# Design review: a minibinder against a cyanobacterial PIN domain

The target is a PIN domain-containing protein from Cyanophyceae, and the sequence used here may be one domain of it. The binding site is a largely hydrophobic surface of helices, bordered by loops that carry polar and charged side chains.

Target sequence: MLDTHTFIWYSEGLPNLPNPIRIAIEDADQAYVSIVSLWEIAIKVSLGKLALQADYTTLESGLLSARLTLLPISFDDTVGVISLPSHHRDPFDRILVAQAINLNCPLVSRDSILDAYPVQRSWV

Starting minibinder, 85 residues: SLREVLRLFRRARRSGSPEDAEIFKRAALRYARETGDQAALLVVTMFLAAVAYLENGGSDNDDDGFDAALFDAVERFAERLIAQQ

Here is the predicted structure of the unmutated complex.
């Protein structure tokens, strides 16, 4: 599962994403992006807190073209959000961690603070 | 109902009390279990994450996290869903 920044860097071809990570995403049998990441982007762009090169309305179609799978949120994810230890982190990251744990899949993220959670973080 | 969950969220956000946060969490989980609406489930999950952030010493004026503008955006989205009931 890609975190929000990894998704943006992957979809926009930005150099922030190391080549080994890009190749791993491209070669994966399944690569996921959460609906929460789309919501995070919409809110932060509207508030001027995040810059996006693409038109926001193209993100879903671009995600499908890149062979990424869009994950809905589940009740189990909601329960996981409550059960996680608390850290000084973006609430969106807390939801993404809960989803990755529930799916038993790696979370692709540069943010090493997420290693405090019982989630496998994948980065170079 | 989502209206009740929103009211309890606003109360917990305003007071900052552990008691109000607990009342909100119980109502939010009950609603989340029963709803078949993906948009409502997303909004309620965001509220739960926001309360967890506040309990961890965060602030709705914190530039590093979930600030007042983000809280207000989530509440407005909840109001739109309530109006569509």
């Amino acid at each position: 599962m890609l975190d929000t920044h990894t998704f943006i860097w992957y979809s926009e071809g930005l150099p922030n994403l190391p080549n080994p990570i890009r190749i791993a995403i491209e070669d994966a049998d399944q690569a996921y992006v959460s609906i929460v990441s789309l919501w995070e982007i919409a809110i932060k762009v509207s508030l001027g807190k995040l810059a996006l090169q693409a038109d926001y309305t193209t993100l879903e179609s671009g995600l499908l073209s890149a062979r990424l799978t869009l994950l809905p949120i589940s009740f189990d994810d909601t329960v996981g959000v409550i059960s996680l230890p608390s850290h000084h982190r973006d609430p969106f990251d807390r939801i993404l961690v809960a989803q990755a744990i529930n799916l038993n899949c790696p979370l692709v993220s540069r943010d090493s603070i997420l290693d405090a959670y019982p989630v496998q973080r994948s980065w170079v | 109902s989502l209206r009740e969950v929103l009211r309890l969220f606003r109360r917990a956000r305003r007071s900052g009390s552990p008691e109000d946060a607990e009342i909100f969490k119980r109502a939010a989980l009950r609603y989340a279990r029963e709803t078949g609406d993906q948009a409502a489930l997303l909004v309620v999950t965001m509220f739960l994450a926001a309360v967890a952030y506040l309990e961890n010493g965060g602030s709705d004026n914190d530039d590093d996290g979930f600030d007042a503008a983000l809280f207000d955006a989530v509440e407005r989205f909840a109001e739109r869903l309530i109006a569509q009931q």

All structures and outcomes described here are computational predictions about the binding interface, not measurements.

In the starting design, binder helix 3 lies across the site, with Leu42 and Met46 against target Trp39, Thr45 hydrogen-bonded to target Thr78, and Ala49 against target Pro91 and Ile95. Helix 2 covers target Phe75 and Ile82, while helix 4 meets target Trp39, Ile43 and Leu47. Substitutions always refer to the binder.

## The Arg89 loop and the helix 4 flank

The first candidate carries A50E in helix 3, and predicted binding is essentially unchanged. Binder Ala50 only grazes target Pro91, whereas the glutamate forms a salt bridge with target Arg89. Nearby contacts rearrange: binder Met46 gains target Pro91, but binder Tyr53 loses it and binder Ala49 leaves target Ile95. The gains and losses may cancel, and the starting design is retained.

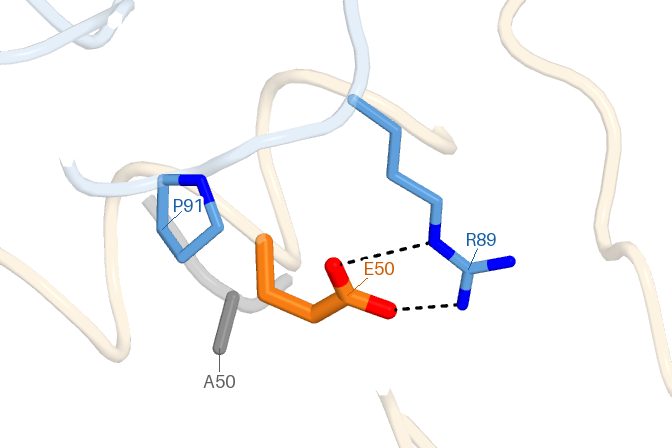
A50E is shown beside target Arg89 and Pro91, with the old side chain in gray, the new one in orange and target residues in blue. Dashes in these pictures mark polar contacts in a single prediction; the description keeps to bonds found in a majority of the models.

G36R and V74L together are predicted to be tolerated, with no clear gain. Binder position 36 sits in a loop and makes no lasting target contact as either glycine or arginine. In helix 4, Leu74 just reaches target Ile43, where valine had no stable partner. Neither side chain adds much interface, and neither is kept.

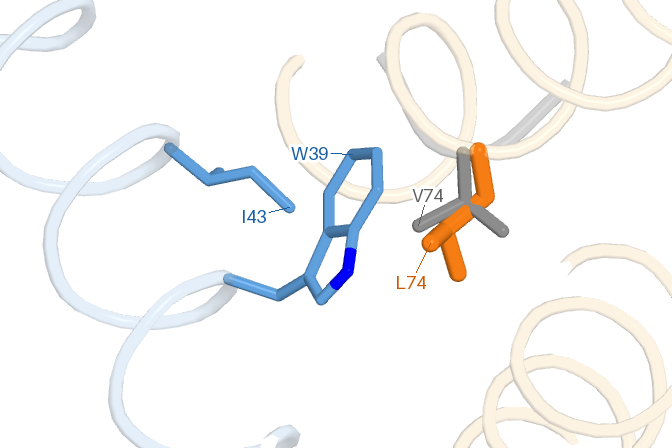
V74L is shown with target Trp39 and Ile43.

The candidate combining A50M and A52D, both in helix 3, outperforms the starting design in silico. Methionine rests against target Pro91, which alanine hardly reached. Aspartate keeps the contact that Ala52 made with target Arg94, adding a salt bridge to it and a hydrogen bond to target Ser86. A flexible nonpolar chain suits the proline ring, and a carboxylate suits the arginine and serine, so either substitution or both could be responsible. Both are carried forward in the best design so far.

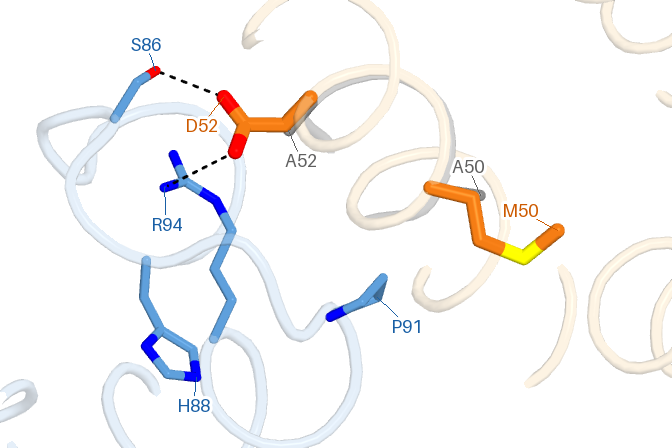
A50M and A52D are shown with target Ser86, His88, Pro91 and Arg94.

## The central helix and its neighbors

L42R with L48M is expected to reduce affinity sharply relative to that new design. Binder Leu42 lies against target Trp39, while the arginine contacts target Ile35 and Ile73 instead. Met48 keeps the leucine's contact with target Ile82. Placing a charge among nonpolar side chains seems the likelier cause, although the pair does not separate the effects. Both are discarded.

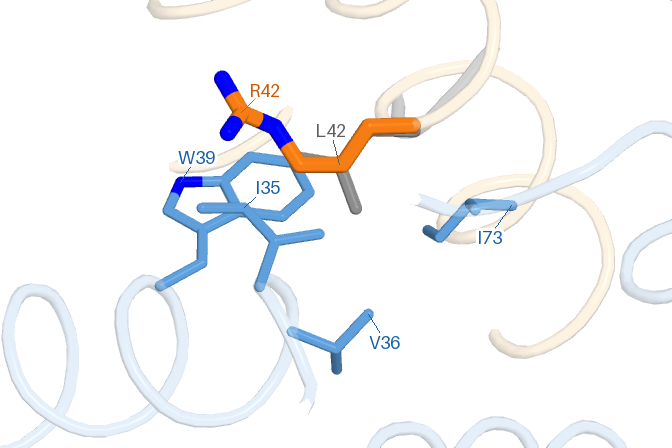
L42R is shown with target Ile35, Val36, Trp39 and Ile73.

The next candidate, R33E with A49Y, is predicted to be severely damaging. Binder position 33 in helix 2 touches target Phe75 before and after. In helix 3, Ala49 fits against target Pro91 and Ile95; tyrosine gives up Ile95, reaches target Arg94 and hydrogen-bonds to the backbone of target Arg89. Binder Met50, Asp52 and Tyr53 all lose packing, which suggests that the large ring crowds its neighbors. The charge reversal at position 33 may also contribute, and neither substitution is kept.

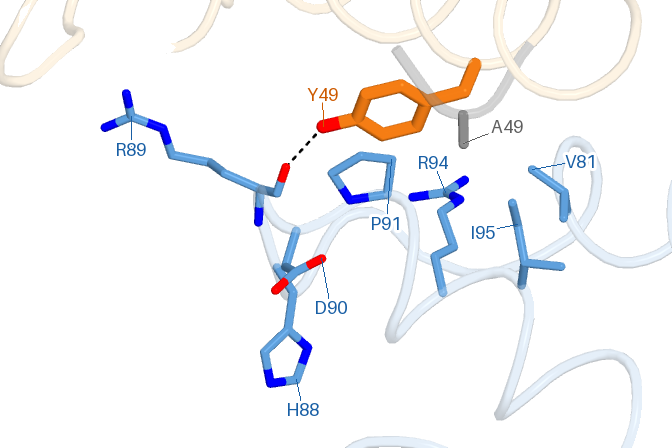
A49Y is shown with target residues including Arg89, Pro91, Arg94 and Ile95.

With V74I alone, predicted binding is reduced. In the best design so far, binder Val74 sits against target Trp39. Isoleucine loses that contact and only brushes target Ile43, while binder Tyr53 comes away from target Pro91. Both side chains are hydrophobic, so the difference probably lies in fit. Valine stays.

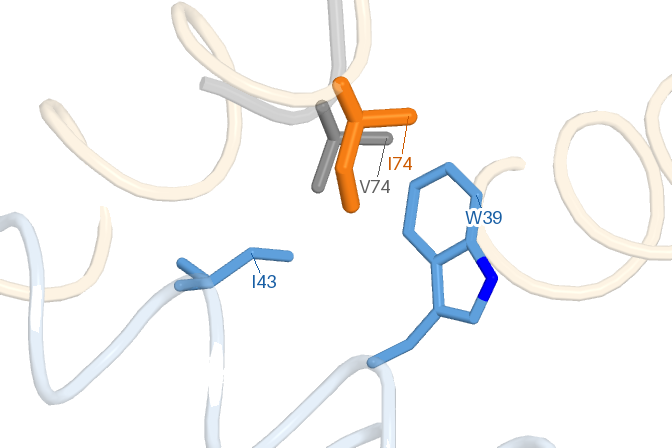
V74I is shown with target Trp39 and Ile43.

The pairing of Y53F and D64E underperforms in silico and is set aside. Binder Tyr53 lies against target Arg89 and Pro91. Phenylalanine keeps Arg89 but exchanges Pro91 for target Ser86, His88 and Arg94. At the same time, binder Asp52 loses its packing against Arg94 and binder Asn56 its hydrogen bond to Ser86, so the ring may be intruding on their partners. In the binder loop, Glu64 loses the faint contact that aspartate had with target Arg89, which could also matter.

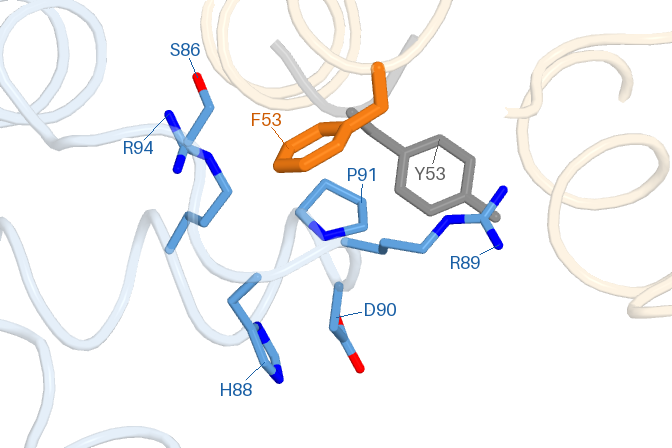
Y53F is shown with target residues including Ser86, His88, Arg89, Pro91 and Arg94.

V74L, now tested by itself, is expected to hurt. Leucine contacts target Trp39 just as valine does, so the local contacts do not explain the result, though a salt bridge between binder Asp62 and target Arg89 disappears elsewhere. The same substitution appeared tolerated alongside G36R in the starting design, suggesting that its effect depends on the surrounding sequence. It is not adopted.

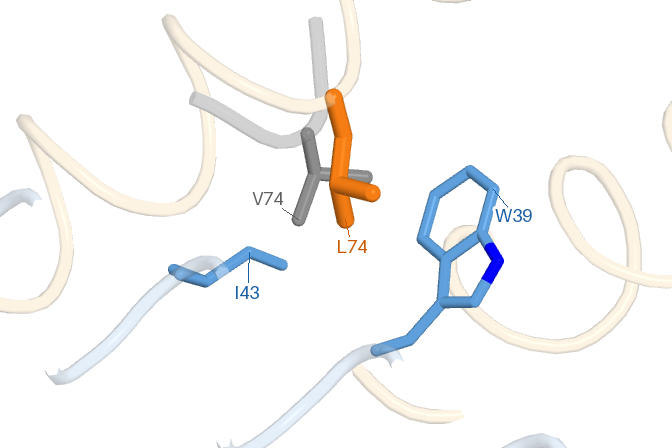
V74L is shown next to target Trp39 and Ile43.

## The rim of the site and the binder loop

A32V with D52W is expected to reduce affinity. Valine in helix 2 preserves the alanine's contact with target Phe75. Tryptophan spreads over target Ser86, His88, Arg89 and Arg94 and still hydrogen-bonds to Ser86, but it cannot replace the aspartate's salt bridge to Arg94. Binder Met50 also loses target Pro91. Charge pairing may be worth more here than added surface, although Val32 could share the blame. The pair is dropped.

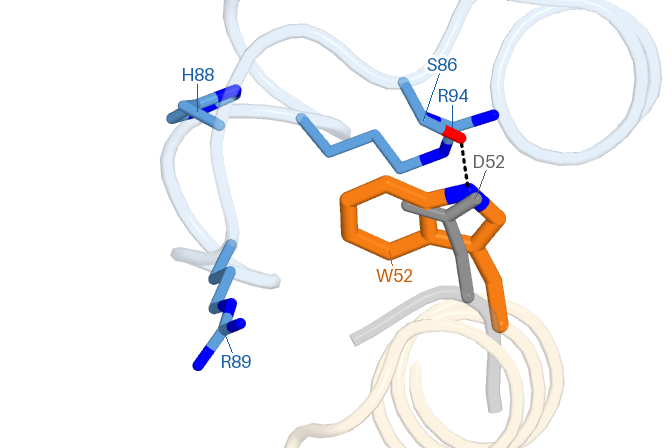
D52W is shown with target Ser86, His88, Arg89 and Arg94.

L41Q, early in helix 3, is predicted to be damaging. Binder Leu41 lies along target Ile73, Ser74 and Phe75. Glutamine gains a hydrogen bond to target Thr78 but lets go of Phe75, and binder Gln38 loses its hydrogen bond to the backbone of target Ile73. The new bond apparently does not repay these losses and the cost of removing water from a polar group. Leucine remains.

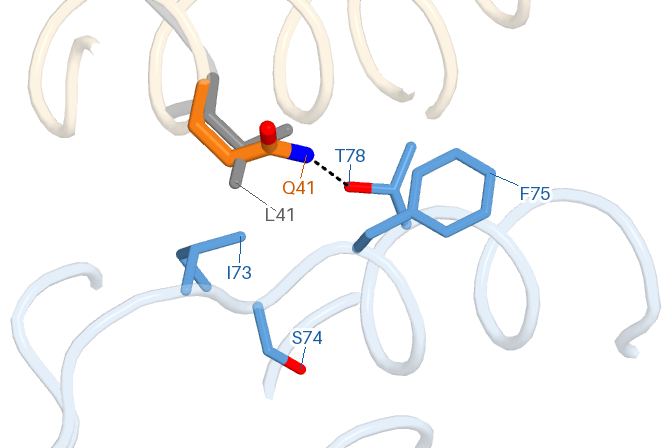
L41Q is shown with target Ile73, Ser74, Phe75 and Thr78.

N61E, in the loop between binder helices 3 and 4, is expected to enhance affinity. Neither asparagine nor glutamate makes a persistent contact with the target, so direct contacts offer no explanation. Longer-range attraction to the site's basic residues or a change in loop behavior is possible, but both are conjecture. Glu61 joins Met50 and Asp52 in the best design so far.

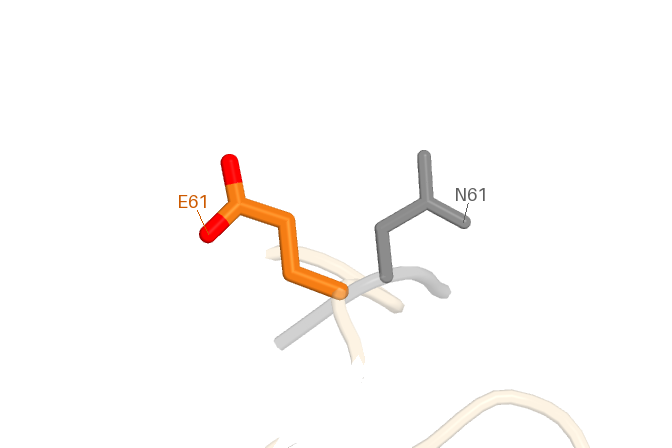
N61E is shown with no target residue near enough to be drawn.

## The surface from Phe75 to Trp39

The candidate with L41H and Y53W underperforms this updated design by a wide margin in silico. Histidine retains the leucine's contacts with target Ile73, Ser74 and Phe75 and adds a hydrogen bond to target Thr78. Trp53 keeps target Arg89 but lacks the tyrosine's contact with target Pro91, and binder Thr45, Met46 and Phe66 each lose some packing. A more polar residue at 41 and a ring that leaves Pro91 both echo earlier candidates, but their shares cannot be separated. Neither is kept.

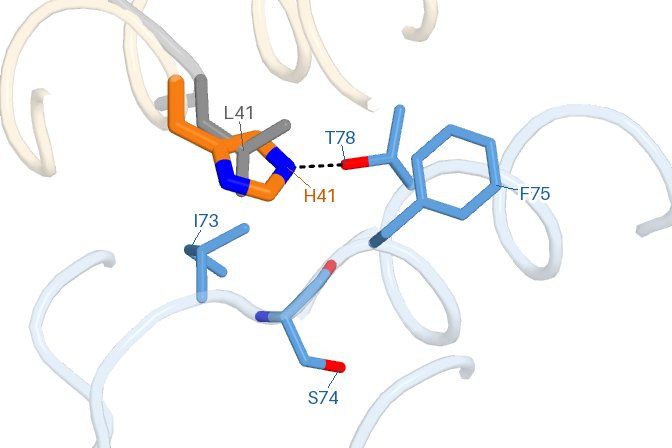
L41H is shown with target Ile73, Ser74, Phe75 and Thr78.

With T45Y and A69E, predicted binding is greatly reduced. Binder Thr45 nestles among target Ile73, Thr78, Val81 and Ile95 and hydrogen-bonds to Thr78. Tyrosine reaches further, trading that bond for ones to the backbone of target Asp77 and Ile95, while binder Leu41, Met46 and Asp52 each lose a contact. In helix 4, Glu69 keeps the alanine's contact with target Leu47 and adds a salt bridge to target Lys49. A plausible reading is that the bulky ring unseats helix 3, though neither substitution is tested alone. Both are rejected.

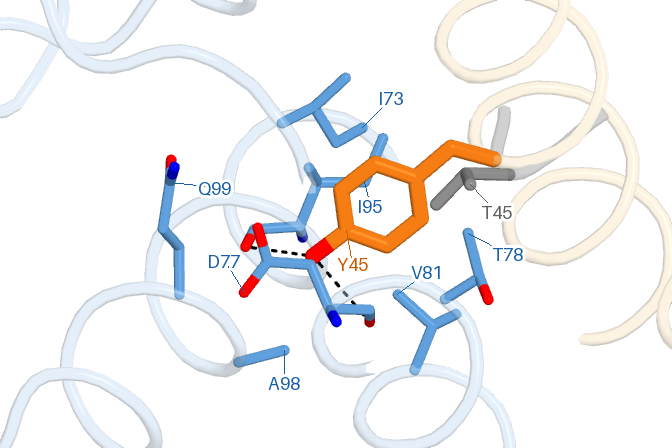
T45Y is shown with target residues including Ile73, Asp77, Thr78, Val81 and Ile95.

R33L together with F77V is expected to hurt. Each position keeps its partner, target Phe75 for Leu33 and target Trp39 for Val77. However, binder Leu41 loses Phe75, and binder Met46 loses target Pro91 and Ile95. Shrinking the aromatic side chain in helix 4 may let the binder settle differently, but an effect of Leu33 cannot be excluded. The best design so far stands.

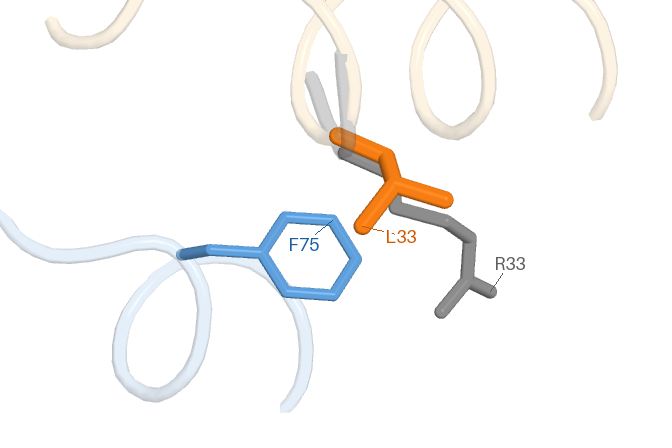
R33L is shown with target Phe75.

V74I, repeated on the design that carries Glu61, is predicted to be strongly damaging. Isoleucine again exchanges the valine's contact with target Trp39 for a glancing one with target Ile43. This time binder Thr45 loses target Val81, and binder Met46 loses target Pro91 and Ile95. A small addition in helix 4 thus seems able to disturb helix 3, and valine is retained.

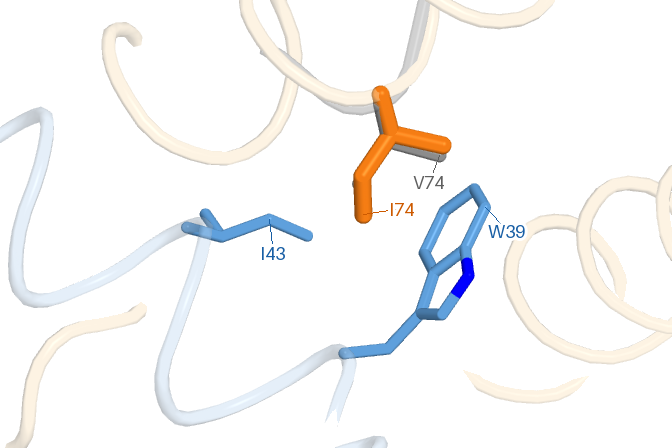
V74I is shown beside target Trp39 and Ile43.

V43P is expected to reduce affinity greatly and is not adopted. Binder Val43 touches target Trp39, whereas proline has no consistent target contact. Proline also lacks the amide hydrogen needed for helical hydrogen bonding, so it probably distorts helix 3. In keeping with that, binder Leu41 loses target Phe75 and binder Met46 loses target Pro91.

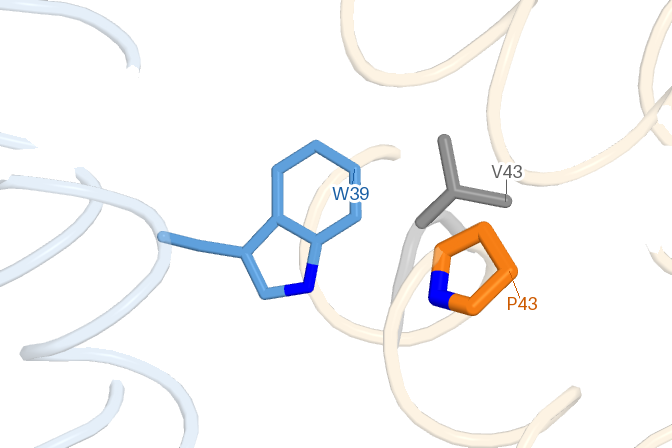
V43P is shown with target Trp39.

## The whole interface

The best design overall carries A50M, A52D and N61E. It far outperforms the starting design in silico, and its interface is predicted with confidence.

Final sequence: SLREVLRLFRRARRSGSPEDAEIFKRAALRYARETGDQAALLVVTMFLAMVDYLENGGSDEDDDGFDAALFDAVERFAERLIAQQ

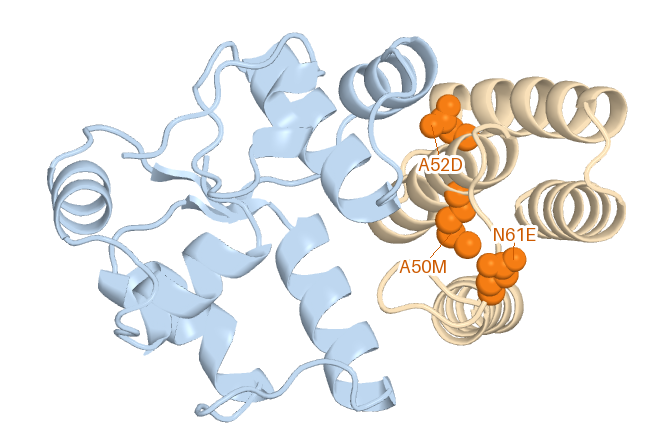
The final complex is shown with the target in pale blue, the binder in pale orange and the side chains changed by A50M, A52D and N61E as orange spheres.

The predictions favor a closely fitted, mostly nonpolar helix 3. Binder Leu41 covers target Ile73 through Phe75, binder Leu42 and Val43 meet target Trp39, and binder Met46 spans target Trp39, Pro91, Phe92 and Ile95. Binder positions 45 and 49 appear to need small side chains, with threonine at 45 supplying a hydrogen bond to target Thr78. From helix 4, Val74 and Phe77 complete the packing around target Trp39.

Toward the basic edge of the site, the favored binder has methionine at 50 against target Pro91, aspartate at 52 facing target Ser86 and Arg94, and tyrosine at 53 across target Arg89 and Pro91. Glutamate at loop position 61 is predicted to help without any steady contact.

The single substitutions argue against proline at binder position 43, glutamine at 41, and isoleucine or leucine at 74. Less directly, the paired ones argue against arginine at 42, large rings at 45, 49 or 52, replacing Tyr53, and shrinking Phe77. A new hydrogen bond or salt bridge seldom improves predicted binding here when the existing packing is lost along the way.